Target: the DUF3168 domain-containing protein from Flavobacteriaceae.

Target sequence: MIVDYTDQFATTVLGYKFQYGAAHWQNLLDANDDTHLSFADKMKYLLFLWHDEEDKLNEYGATEGYTYTGELLLMVRSKLSDESQETKYNDAVKYLKSEASKVLDGFINCDGYRVMRWKKIEVYDEFDTNMDGLKIQFTIEFKEQ

Starting minibinder sequence: GKTLEELLEEARAEQKRVRKEIREVKKRGGSEEDKEILKALQKRFIKLHILIYLLMQAIREEEAANQ

The two are predicted to dock like this:
Amino acid sequence: MIVDYTDQFATTVLGYKFQYGAAHWQNLLDANDDTHLSFADKMKYLLFLWHDEEDKLNEYGATEGYTYTGELLLMVRSKLSDESQETKYNDAVKYLKSEASKVLDGFINCDGYRVMRWKKIEVYDEFDTNMDGLKIQFTIEFKEQ
Amino acid sequence: GKTLEELLEEARAEQKRVRKEIREVKKRGGSEEDKEILKALQKRFIKLHILIYLLMQAIREEEAANQ
């Protein structure tokens, strides 16, 4: 359920493109090249790379909740790789920190979820497609009731 | 009409009912009909999560505007 929730929140509330997993993820990218656009006008891509789900069981063996650990990748397309890392940071990656906060808000402000870890790691030139962004390492608890 | 807080309370109550239905359907042994019912309930649960999020945001915006 956390994957489906993240998909629906990202696509319907934030307007991002979303995919679970990294396999064949390049199919998510449109042919349209928005690398020349300002950050505000760029498409944002959210990959839900993987997650582990740990059941919290009561004494009768019924699930009372879950602990989710995993990684997200939040990226935009950037200009050719001959740009400096400093330029890529100033033009895009620093603003993605605010976008990551919007994703975080989807869990913080949602009943039953409690975010225990939200670590943002800058990544540059991912996937041979000149994508720059943030890898987000998370731990999220979901409590039933 | 209803206030935002009343709508939020109703959405939370409906989500609890949907969660109970999910647990009940899971106990029934997983016929093909039960699997389809479970899928529909899970979709409804997620829609209610998003509705609850949007209502909480609207309440915060209303509170900020009144300060």

Every structure and binding outcome described here was computed, and none was measured.

## Trial 1

The M56K and R60N variant, changed in helix 2, was compared with the starting design, and its predicted binding was better. Lys56 kept methionine's contact with target Asn109 and added a salt bridge to target Asp111. Asn60 gave up arginine's hydrogen bond and packing with Asn109, while binder Ile50 gained target Phe9. The new charge pair plausibly outweighed the loss. The variant became the parent.

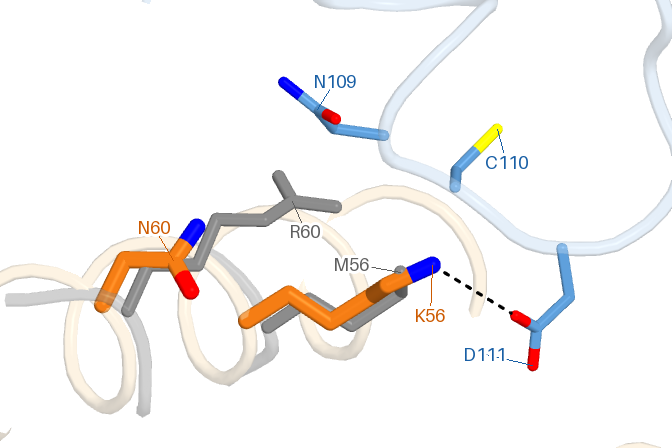
M56K and R60N near target Asn109 and Asp111, with old side chains gray, new ones orange and target residues blue. Here and below, any dashes link polar atoms that lie close in one sampled model; only those that persist from model to model count as bonds in the text.

## Trial 2

When R19M was introduced in helix 1, the predicted complex was tighter. Arg19 had lain against target Glu144 and Gln145, hydrogen-bonding to the latter's backbone. Met19 kept Glu144 and reached target Phe142, suggesting that nonpolar packing on that ring was worth more than the polar contact. The change was kept.

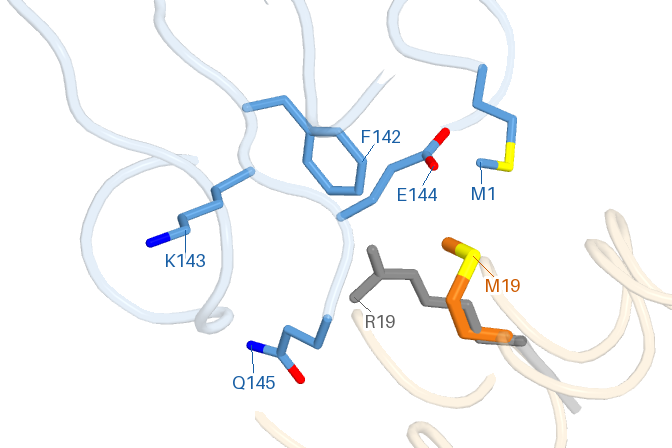
R19M beside target Phe142, Glu144 and Gln145.

## Trial 3

Per the model, R12A, K56W and Q57D together probably lowered affinity sharply. The binder could not be placed reliably, so the new contacts were unknown. The changes removed both side chains that formed salt bridges with target Asp111, and replaced a glutamine grazing target Asn109 with an acid. Poorer charge matching was a likely cause, and the parent was retained.

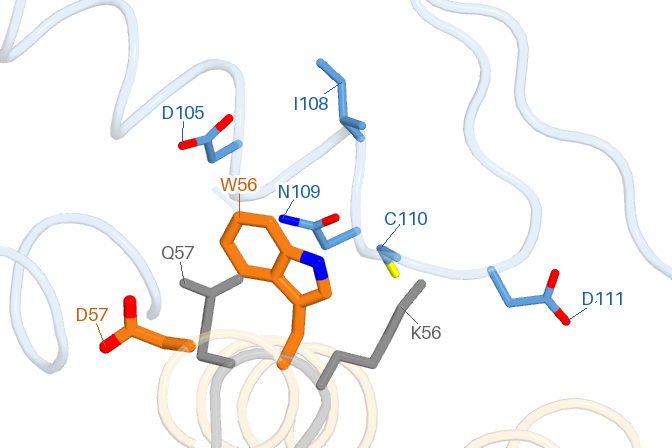
K56W and Q57D with target Asp105, Asn109 and Asp111.

## Trial 4

R12Y and Y53F were modeled together and appeared to impair binding severely. Tyr12 lay against target Asp111 but could not replace arginine's salt bridge. Phe53 kept target Phe9, Asp105, Gly106 and Asn109 but lost Cys110, and binder Ile52 lost Asp111. The missing charge, the missing hydroxyl or both could have been responsible. Neither change was kept.

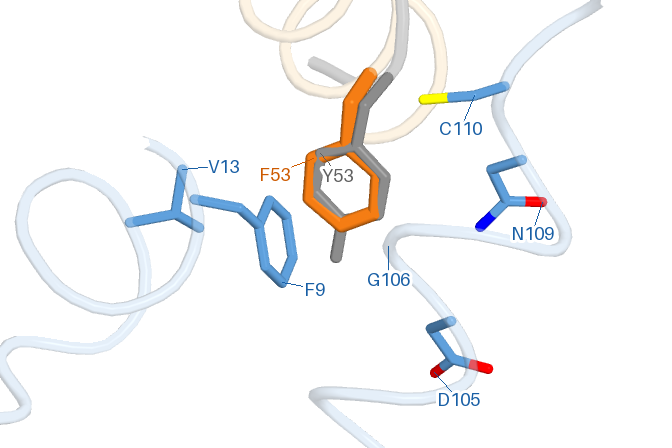
Y53F among target Phe9, Asp105, Gly106, Asn109 and Cys110.

## Trial 5

Set against the parent, the K56H and N60K variant was predicted to bind better. His56 stayed on target Asn109 and exchanged the salt bridge to target Asp111 for a hydrogen bond. Lys60 brushed Asn109, where Asn60 had made no lasting contact. A hydrogen bond therefore seemed an acceptable way to engage Asp111, though neither change could be credited alone. Both were carried forward.

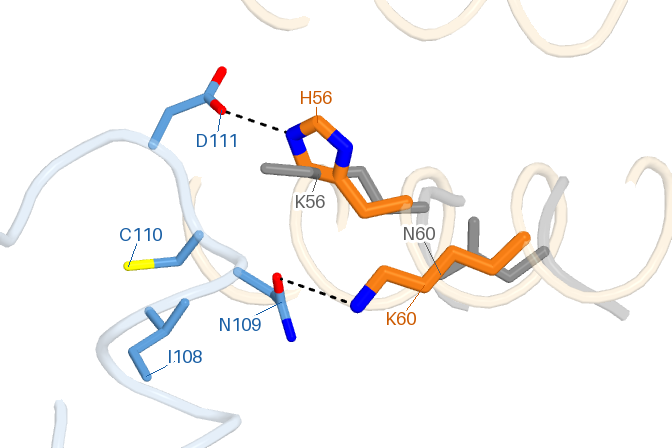
K56H and N60K near target Asn109 and Asp111.

## Trial 6

With K27A, H49Q and Q57M introduced, the modeled complex was tighter. Gln49 kept target Tyr5 but lost histidine's packing and backbone hydrogen bond with target Cys110. Met57 settled against target Asn109, which glutamine had only grazed, and position 27 stayed off the interface. The added packing may have helped, but the contacts did not clearly explain the gain. All three changes entered the parent.

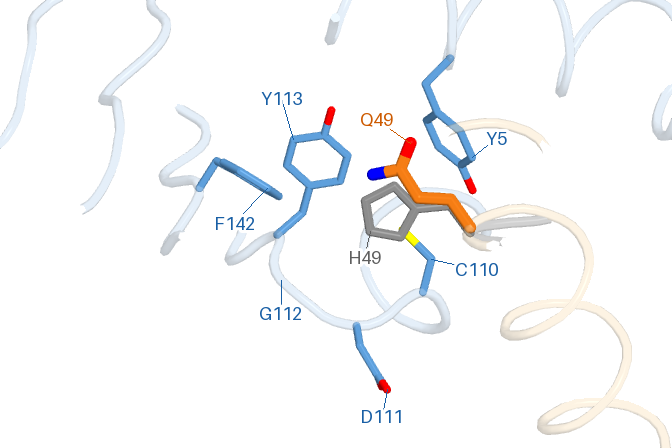
H49Q beside target Tyr5, Cys110 and Tyr113.

## Trial 7

According to the model, R23L with I50P probably caused a large drop in affinity. No dependable bound arrangement emerged. In the parent, Arg23 formed a salt bridge with target Glu144 and a hydrogen bond to the Gln145 backbone, neither possible for leucine's side chain. Ile50 had rested on target Tyr5 and Gln8, and proline, lacking a backbone amide hydrogen, may have disrupted helix 2 there. Both changes were dropped.

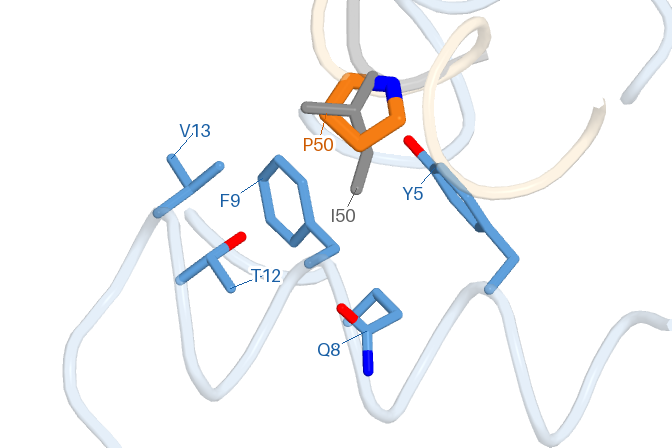
I50P laid onto the parent's pose, near target Tyr5, Gln8 and Phe9.

## Trial 8

Modeled as a pair, F45Y and H56K appeared to leave binding about the same. Tyr45 met target Met1 and Phe142 as phenylalanine had. Lys56 kept target Asn109 and turned the hydrogen bond with Asp111 back into a salt bridge. Each seemed to preserve its position's role, although opposing effects could have cancelled. The parent was unchanged.

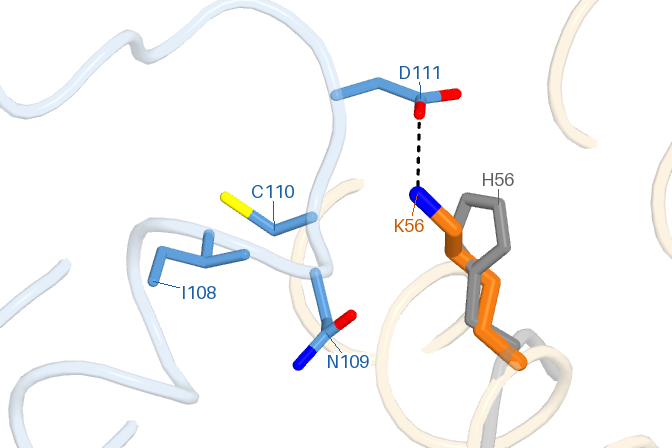
H56K near target Asn109, Cys110 and Asp111.

## Trial 9

The R23A and I50R variant was compared with the parent, and its predicted binding was far worse. The model found no trustworthy placement for it. Ala23 could not supply arginine's bonds to target Glu144 and Gln145, while Arg50 brought a long, charged side chain to where isoleucine had packed against target Tyr5 and Gln8. Either could have been costly, and neither was kept.

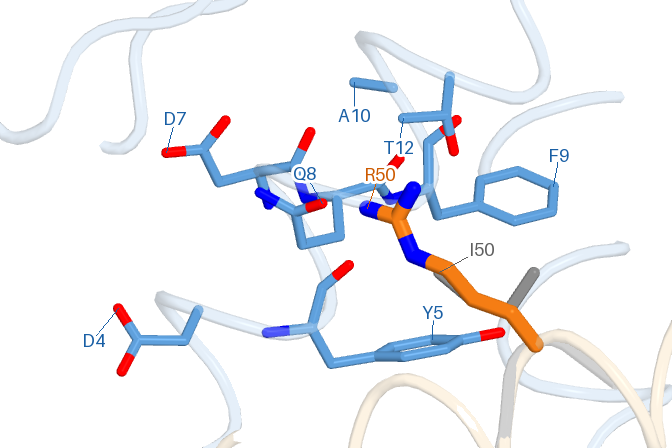
I50R superimposed on the parent's pose, with target Tyr5, Gln8 and Phe9.

## Trial 10

When F45K and I52A were introduced in helix 2, the predicted complex was much weaker. Lys45 only skimmed target Met1 and Phe142, where the ring had packed, and Ala52 no longer reached target Asp111. Binder Met19 also lost Phe142, and His56 lost its hydrogen bond. New contacts with target Phe9, Val13 and Cys110 apparently could not make up for the lost packing. The parent stood.

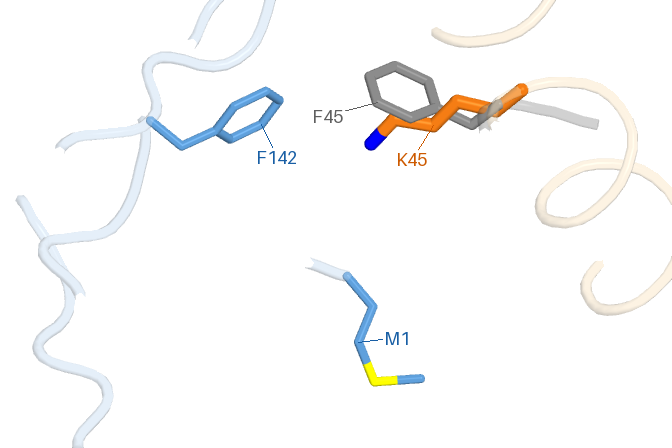
F45K beside target Met1 and Phe142.

## Trial 11

Per the model, R12K, R23K, I46F and H56M probably reduced affinity greatly. The binder's position was too uncertain to assign contacts. The lysines preserved charge but may not have reproduced arginine's pairing with target Asp111 and Glu144. Phe46 added bulk where isoleucine had met target Asp4, Tyr5 and Gln8, and Met56 removed a hydrogen-bond partner of Asp111. The causes could not be separated, and all four were discarded.

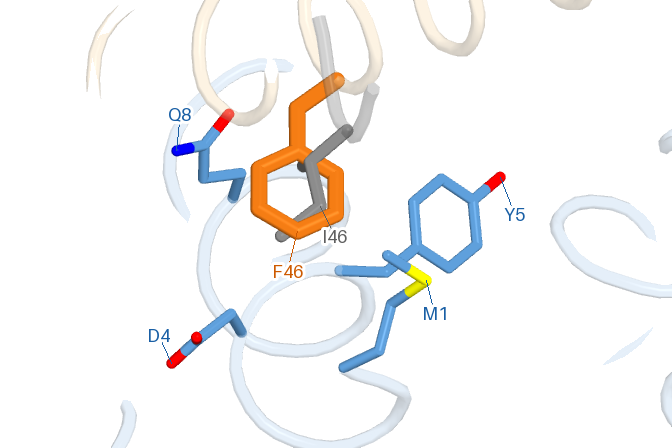
I46F with target Met1, Asp4, Tyr5 and Gln8.

## Trial 12

The modeled changes here were M19R and H56M, and they appeared to impair binding greatly. Arg19 formed a salt bridge with target Glu144 but gave up Phe142. Met56 kept target Asn109 without histidine's hydrogen bond to Asp111. As in trial 2, arginine's polar contacts seemed a poor trade for methionine's packing, although position 56 may have shared the cost. The parent was retained.

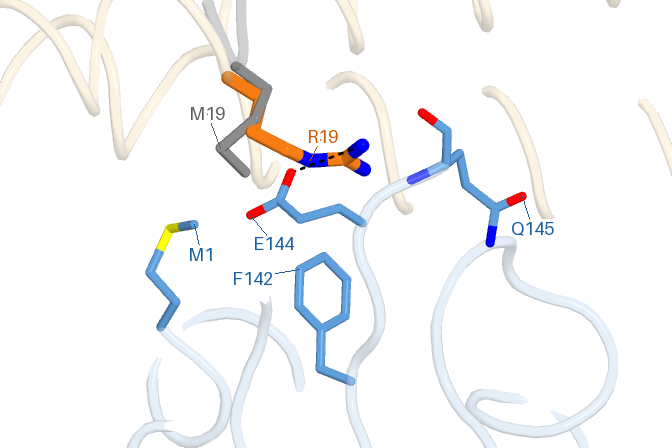
M19R near target Phe142 and Glu144.

## Trial 13

Against the parent, the R23K, F45E, I50G and H56K variant was predicted to bind far worse. No credible complex was obtained. Glu45 put a charge where a ring had met target Met1 and Phe142. Gly50 removed the side chain facing target Tyr5 and Gln8, and glycine also tends to loosen helices. These seemed likelier causes than the two lysines, but none was isolated or kept.

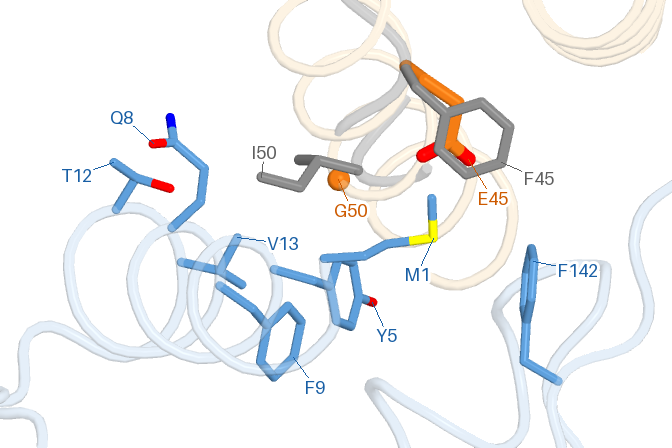
I50G and F45E with target Met1, Tyr5, Gln8 and Phe142.

## Trial 14

Once R12A, I22L, R23N and M57W were introduced, the computed complex was weaker. Ala12 and Asn23 retained only glancing contact with target Asp111 and Glu144, respectively, losing both salt bridges. Leu22 left target Met1, Trp57 left target Asn109, and binder Lys60 lost a hydrogen bond to Asn109. The variant was dropped. Its milder decline hinted that arginine loss alone did not explain trials 3, 7 and 9.

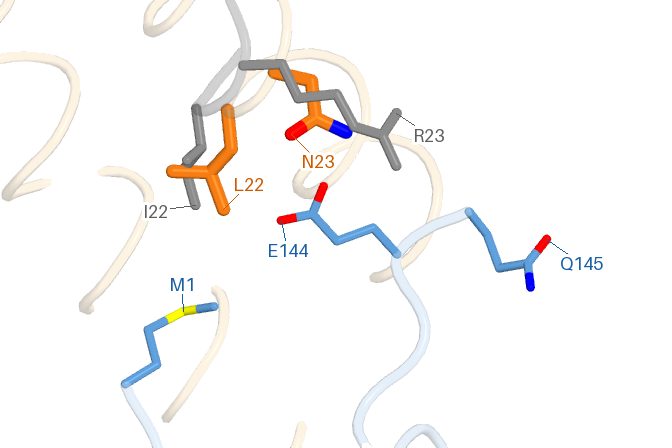
R23N and I22L near target Met1, Glu144 and Gln145.

## Trial 15

The model indicated that F45L, I46A, I50F and Y53F probably lowered affinity by a wide margin. Phe50 extended isoleucine's contacts to target Phe9, Thr12 and Val13. However, Leu45 lost target Phe142, Ala46 lost target Gln8 and Phe53 lost target Asp105. Broader contact at one position apparently did not offset thinner packing along the rest of helix 2. None of the changes was carried forward.

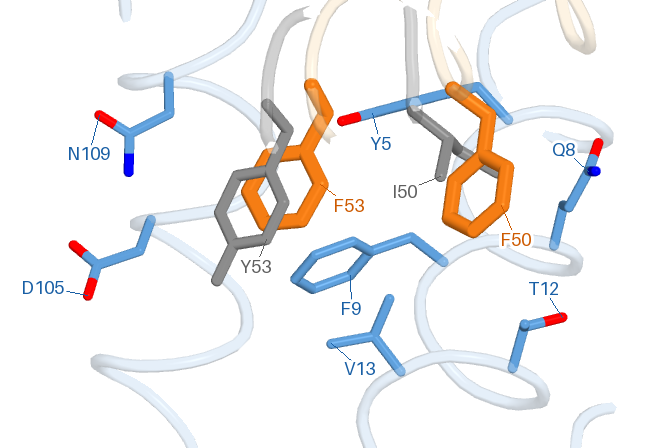
Y53F and I50F among target Tyr5, Phe9, Val13 and Asn109.

## Trial 16

F45W, I46V, L54H and H56K were modeled together and appeared to enhance binding. Trp45 kept target Met1 and Phe142 with a larger ring, and the smaller Val46 still met target Asp4, Tyr5 and Gln8. His54 reached target Val13, where leucine had made no steady contact. Lys56 regained the salt bridge to target Asp111 and hydrogen-bonded to the Cys110 backbone, while binder Gln49 bonded to the Asp111 backbone.

H56K had brought no net gain alongside F45Y in trial 8, so the benefit probably depended on its companions here. All four entered the parent.

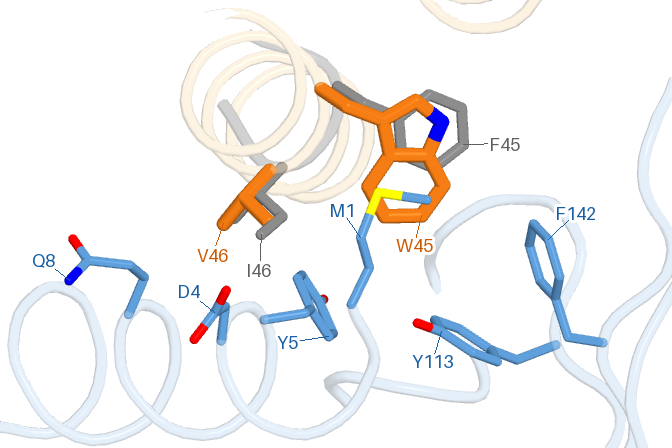
I46V and F45W with target Met1, Asp4, Tyr5, Gln8 and Phe142.

## Trial 17

The V46F and K56V variant was assessed against the parent, and its predicted binding was far worse. Val56 kept only target Asn109, losing the bonds to Asp111 and Cys110. Phe46 added target Met1 to valine's contacts while binder Met19 lost it, so the ring may have crowded that patch. Either effect could have contributed, and the parent was kept.

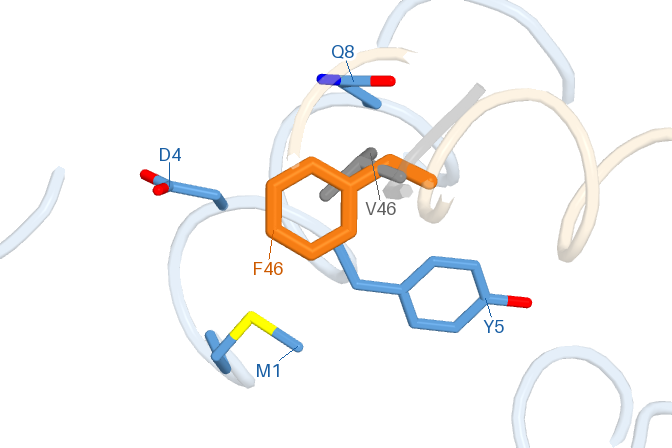
V46F beside target Met1, Asp4, Tyr5 and Gln8.

## Trial 18

When M19R, Q42E, Q49N and K56M were introduced, the predicted complex was weaker. Glu42 and Asn49 preserved their predecessors' contacts, but Met56 held only target Asn109. Arg19 left target Met1, kept Phe142, and bonded to Asp111 and the Lys143 backbone. Binder Arg12 and Arg23 lost their salt bridges, with binder Lys26 taking over target Glu144. The new charge pairs thus seemed merely to replace existing ones. The changes were not kept.

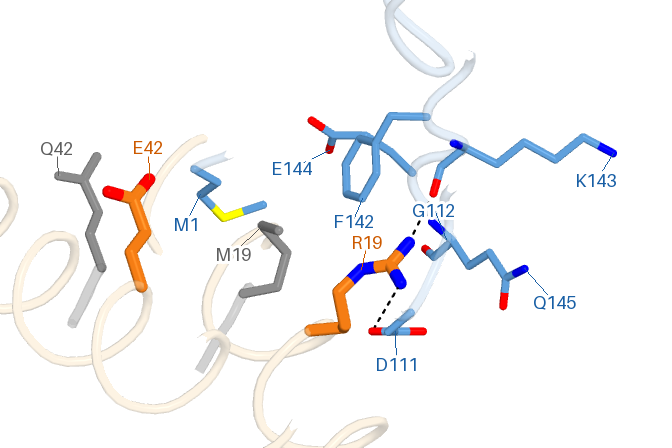
M19R and Q42E near target Met1, Asp111, Phe142 and Lys143.

## The resulting design

The best design came from trial 16 and was predicted to bind far better than the start, with a confidently modeled interface. It carried R19M, K27A, F45W, I46V, H49Q, L54H, M56K, Q57M and R60K.

Final sequence: GKTLEELLEEARAEQKRVMKEIREVKARGGSEEDKEILKALQKRWVKLQILIYHLKMAIKEEEAANQ

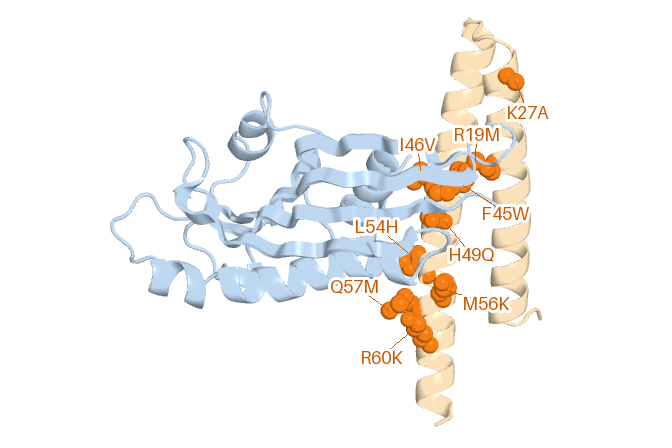
The whole final complex, with the target pale blue, the binder pale orange and side chains that differ from the start as orange spheres.

## What the predictions favored

Over target Met1 and Phe142, the predictions favored methionine at binder position 19 and an aromatic ring at 45. Only R19M was tested alone, so the other preferences were inferred from combinations. Against target Tyr5 and Gln8, branched nonpolar residues fared best: isoleucine or valine at 46 and isoleucine at 50. Binder Tyr53 spanned target Phe9, Gly106 and Asn109.

Around this core, the predictions favored partners for the target's acids: binder Arg12 and lysine or histidine at 56 for Asp111, and binder Arg23 for Glu144. Binder Gln49, His54, Met57 and Lys60 added supporting contacts.

The changes to avoid, each seen in variants with weaker predicted binding, were arginine at 19, a charge or leucine at 45, phenylalanine or alanine at 46, and a nonpolar residue at 56. The same held for proline, glycine, arginine or phenylalanine at 50, alanine at 52, phenylalanine at 53, and every tested replacement of binder Arg12 or Arg23.